Shaping an antibody Fv against a Caulobacter HTH iclR-type protein

The starting design is an antibody Fv that sits on a mostly helical face of its target, an HTH iclR-type domain-containing protein from Caulobacter. All structures and outcomes here come from computation, and no experiment has tested them.

Target sequence: MSTDVRRAVIRLSAGYFLRTLDVAKSLHQDDPVRAIVFTTIWVANVAHIRPNAGFDAKDELAKDGQRRPITVVQVADSLAMPAETVRRHVSALIADGLCVRHGRKGVTIPAEVFTRPGMLEALDRQHQYTETYYRELQKLLTA

Starting design: VH: EVQLVESGGGLIQPGGSLRLSCAASGLTIGNQIISWVRQAPGKGLEWVSVIFSSGMTLYADSVKGRFTISRDNSKNTLYLQMNSLRAEDTAVYYCARYRGKPWSWGQGTLVTVSS VL: DIQMTQSPSSLSASVGDRVTITCQASQDIFNYLNWYQQKPGKAPKLLIYDATKLKTGVPSRFSGSGSGTDFTFTISSLQPEDIATYYCQQQKSFPVTFGQGTRLEIK

Residues are numbered sequentially along each chain, without an antibody numbering scheme. In CDR-H1, heavy-chain I33 rests on target E121 and D124, and the backbone of heavy-chain G30 hydrogen-bonds to target Q128. In CDR-H2, heavy-chain F52 lies against target L120 and D124, while heavy-chain S53 and S54 hydrogen-bond to D124, with S53 also reaching Q128. In CDR-H3, heavy-chain R99 touches target P117 and G118 and forms a salt bridge with E121.

Light-chain F30 and Y32, in CDR-L1, meet target D96 and G97, and target R116, respectively. In CDR-L3, light-chain K92 pairs with target E112 while lying near the like-charged R116, and light-chain F94 covers target P117 and L120. Each candidate is built on the running best and compared with it.

1. Problem: What happens when heavy-chain F52L and S54L put leucines into CDR-H2?

Solution: The result is a large predicted loss. Before, the F52 ring lies on target L120 and D124, and the S54 backbone hydrogen-bonds to D124. The candidate has no reliable pose, so its contacts cannot be read. Leucine may cover less surface than the ring, or be too bulky and greasy at 54, but the pair cannot be separated. The starting design stays.

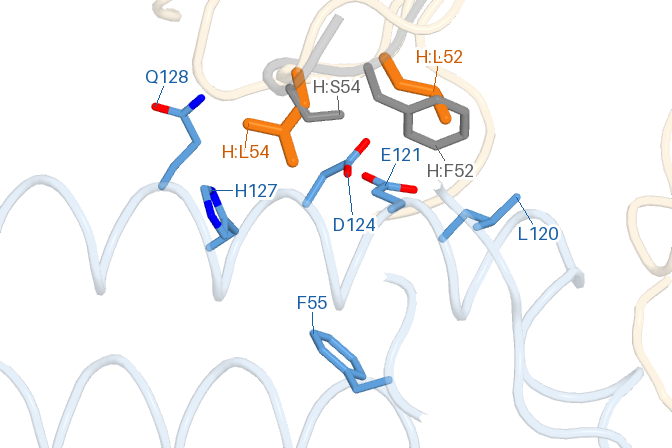
Heavy-chain F52L and S54L near target L120, D124 and H127, with old side chains in gray, new ones in orange and target residues in blue. Dashes in these pictures mark polar contacts in a single prediction; the discussion ignores those that don't recur across predictions.

2. Problem: Does a negative charge in CDR-H1, from heavy-chain N31D, make a difference?

Solution: The prediction is essentially unchanged. N31 only grazes target Q128, and the similarly sized aspartate makes no lasting contact. This side chain probably contributes little, and the change is not kept.

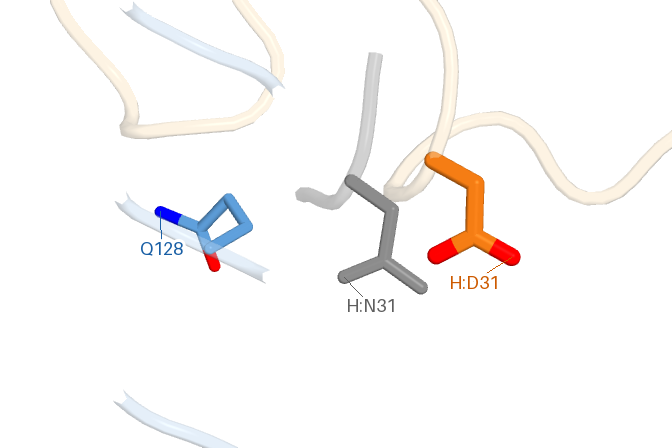
Heavy-chain N31D beside target Q128.

3. Problem: How does a candidate with heavy-chain I33Q and light-chain F30M fare?

Solution: It suffers a large predicted loss. I33 had rested on target E121 and D124, and F30 on target D96 and G97, but now no pose can be trusted. Both replacements are more flexible than the originals, which may loosen the fit in both places. Neither can be blamed alone, and both are dropped.

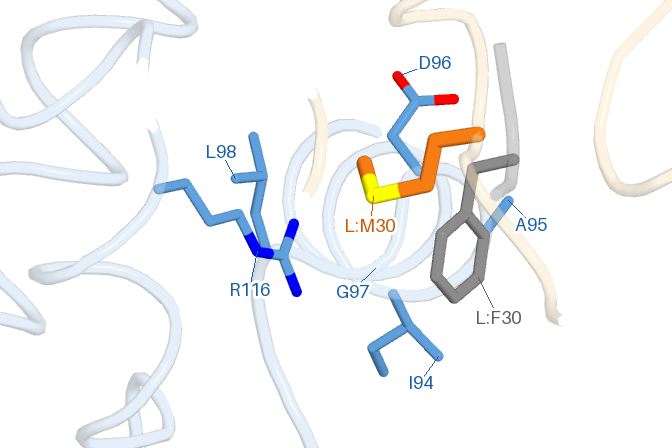
Light-chain F30M, laid onto the earlier design's pose, near target D96, G97 and R116.

4. Problem: Heavy-chain S53 faces the acidic target D124. What does S53R do?

Solution: It brings a predicted loss. Serine hydrogen-bonds to D124 through both backbone and side chain, and also bonds to and rests against target Q128. With arginine, the pose becomes uncertain. An opposite charge helps only if it fits, and this site probably needs a short polar group. Serine stays.

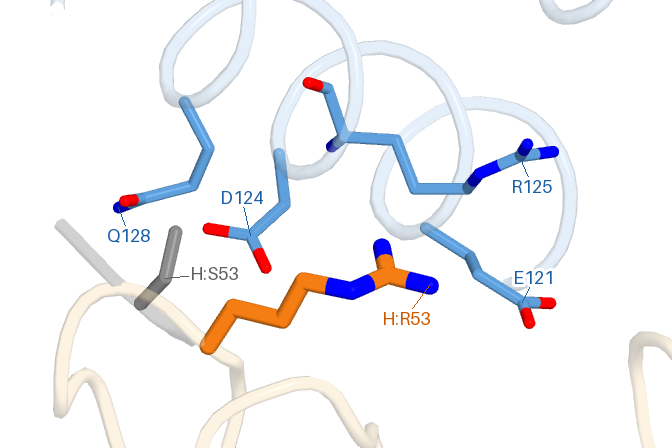
Heavy-chain S53R among target E121, D124, R125 and Q128.

5. Problem: What follows from adding a hydroxyl to the CDR-H2 ring with heavy-chain F52Y?

Solution: A predicted gain follows. Tyrosine lies on target L120 and D124 just as phenylalanine does, so the contacts do not explain the difference. One possibility is that a ring with a polar tip suits a surface where a leucine borders acidic residues. This candidate becomes the running best.

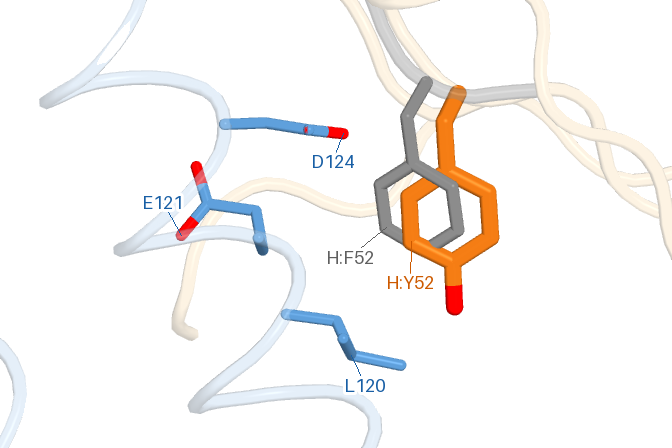
Heavy-chain F52Y with target L120, E121 and D124.

6. Problem: What is the effect of light-chain F30N together with light-chain Y32I?

Solution: The effect is a large predicted loss. In the running best, F30 covers target D96 and G97, and Y32 lies against target R116 on its loop. Without these CDR-L1 rings, no dependable pose emerges. Flat aromatic faces can lie well on glycine and arginine, so their removal is a plausible cause, though each one's share is unknown. Both changes are discarded.

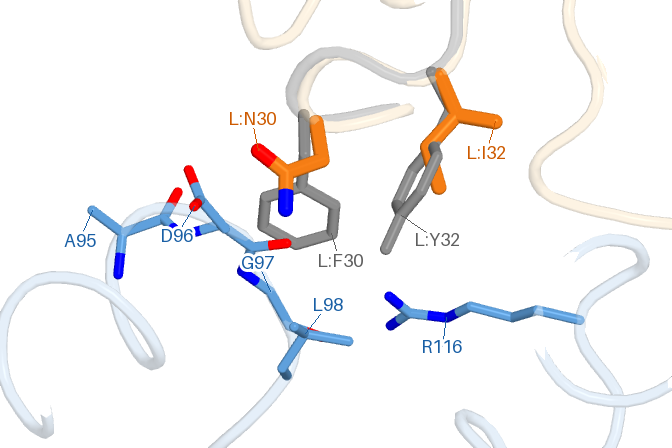
Light-chain F30N and Y32I, laid onto the earlier design's pose, near target D96, G97 and R116.

7. Problem: Where do heavy-chain S54T and light-chain Q91E take the design?

Solution: They yield a predicted gain. Serine 54 by now only brushes target D124, whereas threonine makes a backbone hydrogen bond to it and rests on target H127. In CDR-L3, position 91 goes from skimming target P117 to settling against it. The heavy-chain N31 backbone also gains a hydrogen bond to target Q128, and light-chain K92 leans on target R116. Threonine's extra methyl may fill a small gap while keeping the site polar, but the credit belongs to the pair. Both enter the running best.

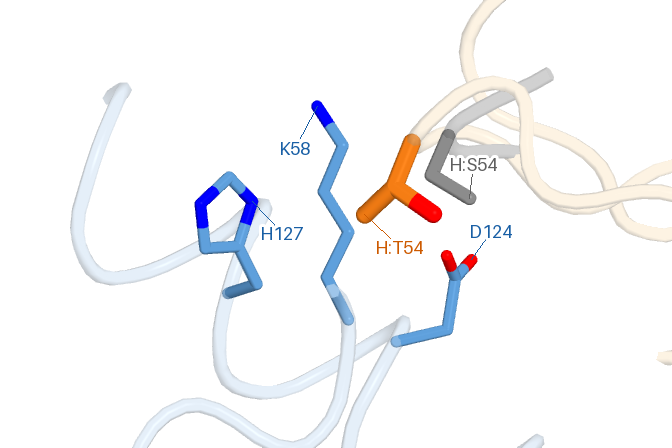
Heavy-chain S54T with target K58, D124 and H127.

8. Problem: What does light-chain F30Q do on its own?

Solution: This single change causes a large predicted loss. Glutamine hardly reaches target D96, where the ring had covered both D96 and G97. Light-chain Y32 also loses its hydrogen bond and packing with target R116, and the heavy-chain G100 backbone loses its bond to target E121. Such distant effects suggest that F30 helps position the whole Fv. It stays.

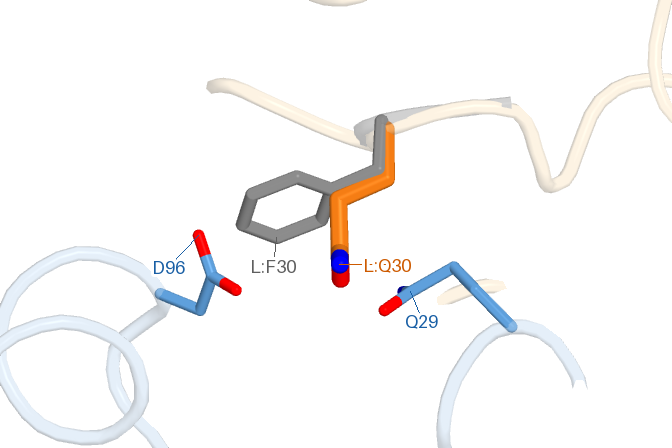
Light-chain F30Q near target Q29 and D96, with the old binder laid onto the new pose.

9. Problem: How do heavy-chain I33V and light-chain F94Y compare with the running best?

Solution: Together they give a predicted gain. The shorter valine keeps isoleucine's contacts with target E121 and D124. Phenylalanine 94 rests only on target P117 in the running best, while tyrosine spans P117 and L120. Heavy-chain Y52 adds contact with E121, although light-chain E91 no longer sits against P117. Better coverage of the nonpolar patch may be the reason, but neither change is isolated. This is the new running best.

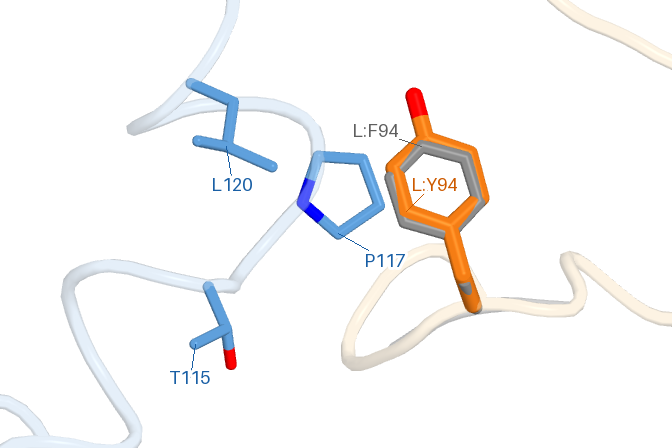
Light-chain F94Y with target T115, P117 and L120.

10. Problem: What comes of combining heavy-chain G100K with light-chain K92Y?

Solution: A large predicted loss comes of it. Lysine 100, in CDR-H3, keeps the backbone bond to target E121 but presses a positive side chain against target R125, while heavy-chain R99 is no longer near that arginine. Tyrosine 92 hydrogen-bonds to target E112 and R116 and lies on R116, but gives up the salt bridge with E112. Repulsion at R125 and the missing charge pair may both contribute. Neither change is kept.

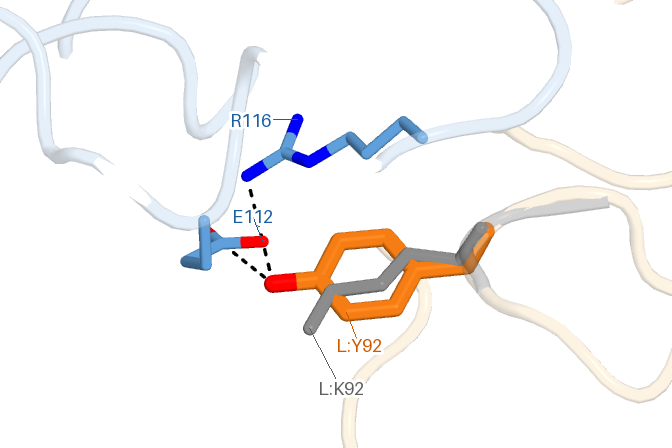
Light-chain K92Y with target E112 and R116.

11. Problem: And if light-chain K92Y is paired with light-chain S93A?

Solution: This candidate shows a predicted loss. Tyrosine again trades the salt bridge for hydrogen bonds to target E112 and R116, and position 93 scarcely touches target P117 as either serine or alanine. Heavy-chain Y52 loses contact with target E121, and heavy-chain Y98 with target G118. Both K92Y candidates fall behind, suggesting that the salt bridge is worth its closeness to R116. The steeper fall in candidate 10 hints at an extra cost from G100K. The running best stands.

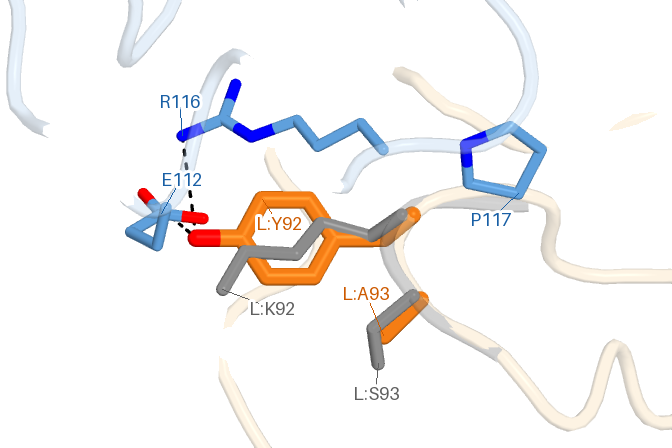
Light-chain K92Y and S93A near target E112, R116 and P117.

12. Problem: What does light-chain F30R do beside the acidic target D96?

Solution: The outcome is a predicted loss. Arginine keeps contact with target D96 and G97 and adds hydrogen bonds to the backbone of target A95 and D96, while heavy-chain Y52 slips off target E121. Its flat end may mimic a ring better than glutamine does, yet apparently cannot match the rigid phenylalanine. Extra hydrogen bonds do not guarantee improvement, and F30 remains.

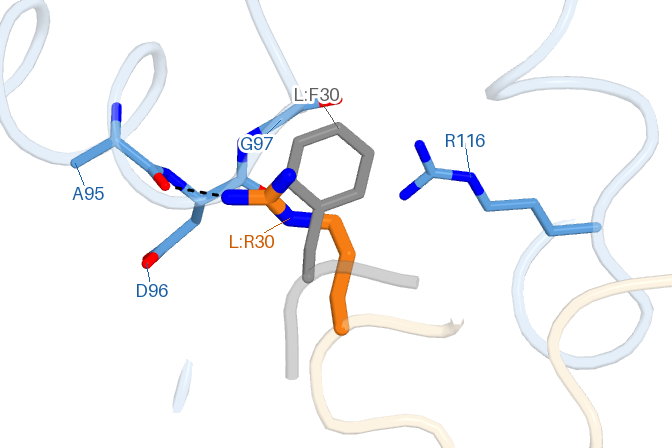
Light-chain F30R with target A95, D96, G97 and R116.

13. Problem: How does light-chain F30R perform alongside heavy-chain M56L?

Solution: Here too there is a predicted loss. M56, in CDR-H2, only grazes target L120, and leucine finds no stable contact. Arginine 30 still lies on target D96 and G97, but now lacks the backbone bonds and sits near the like-charged target R116. Heavy-chain Y52 again leaves target E121. Since F30R alone falls behind, it could account for this result, and both changes are set aside.

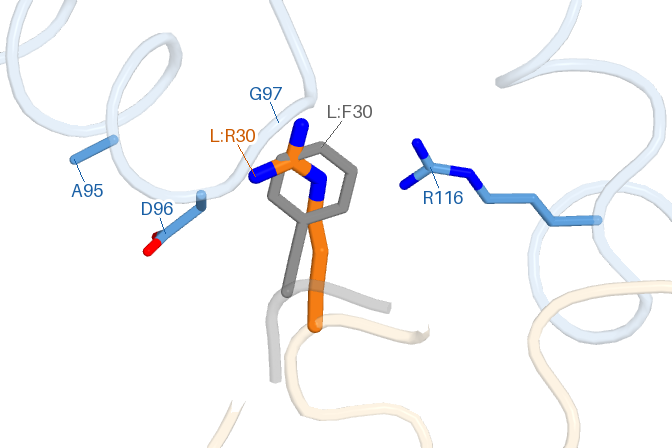
Light-chain F30R near target A95, D96, G97 and R116.

14. Problem: What results from light-chain N31T with light-chain Y94L?

Solution: The pair produces a predicted loss. N31, in CDR-L1, lightly touches target Q29 and D96, and threonine holds no steady contact. Leucine 94 keeps target P117 but misses L120, which tyrosine reaches. That reduced coverage is the likelier cause, though it is not tested alone. The running best is unchanged.

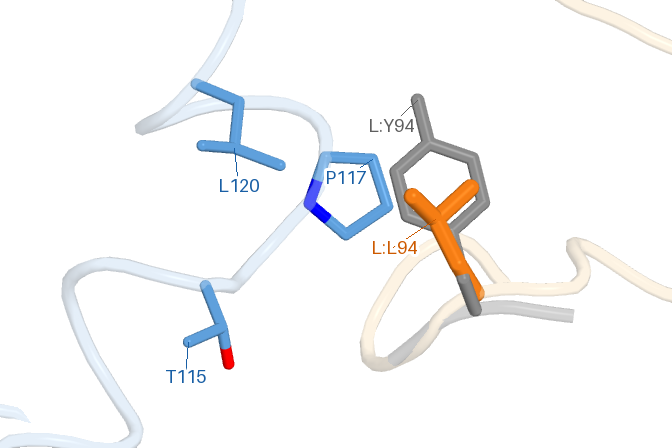
Light-chain Y94L with target T115, P117 and L120.

The best design overall is candidate 9, carrying heavy-chain I33V, F52Y and S54T and light-chain Q91E and F94Y. It represents a large predicted gain over the start, with moderate confidence in its modelled interface.

Final design: VH: EVQLVESGGGLIQPGGSLRLSCAASGLTIGNQVISWVRQAPGKGLEWVSVIYSTGMTLYADSVKGRFTISRDNSKNTLYLQMNSLRAEDTAVYYCARYRGKPWSWGQGTLVTVSS VL: DIQMTQSPSSLSASVGDRVTITCQASQDIFNYLNWYQQKPGKAPKLLIYDATKLKTGVPSRFSGSGSGTDFTFTISSLQPEDIATYYCQQEKSYPVTFGQGTRLEIK

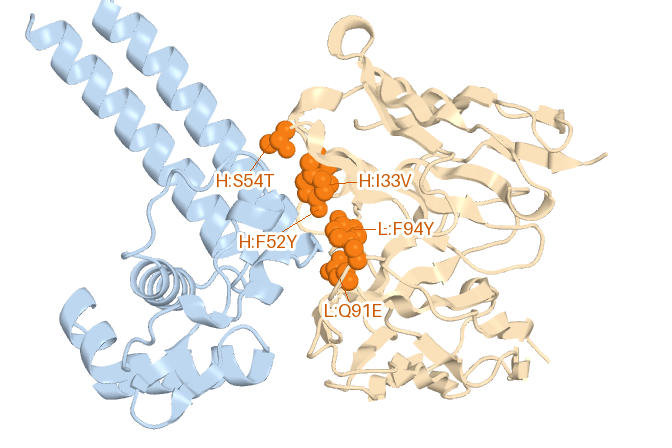
The whole final complex, with the target in pale blue, the binder in pale orange and side chains that differ from the start as orange spheres.

What does this target want from a binder? Along the helical stretch from target L120 to Q128, the predictions favor a compact nonpolar residue at heavy-chain 33, tyrosine at 52, and small hydroxyl-bearing residues at 53 and 54. Heavy-chain Y98 rests on target G118 and E121, and G100 bonds to E121 through its backbone. On the light chain, they favor phenylalanine at 30 over target D96 and G97, tyrosine at 32 against R116, lysine at 92 paired with E112, and tyrosine at 94 across P117 and L120. Of these preferences, heavy-chain 52 and 53 and light-chain 30 have the support of single changes, while the rest are inferred from contacts and paired changes.

The predictions weigh against replacing the interface rings with flexible or smaller side chains, putting bulk at heavy-chain 53 or 54, adding positive charge beside target R125, and exchanging the salt bridge with target E112 for neutral hydrogen bonds.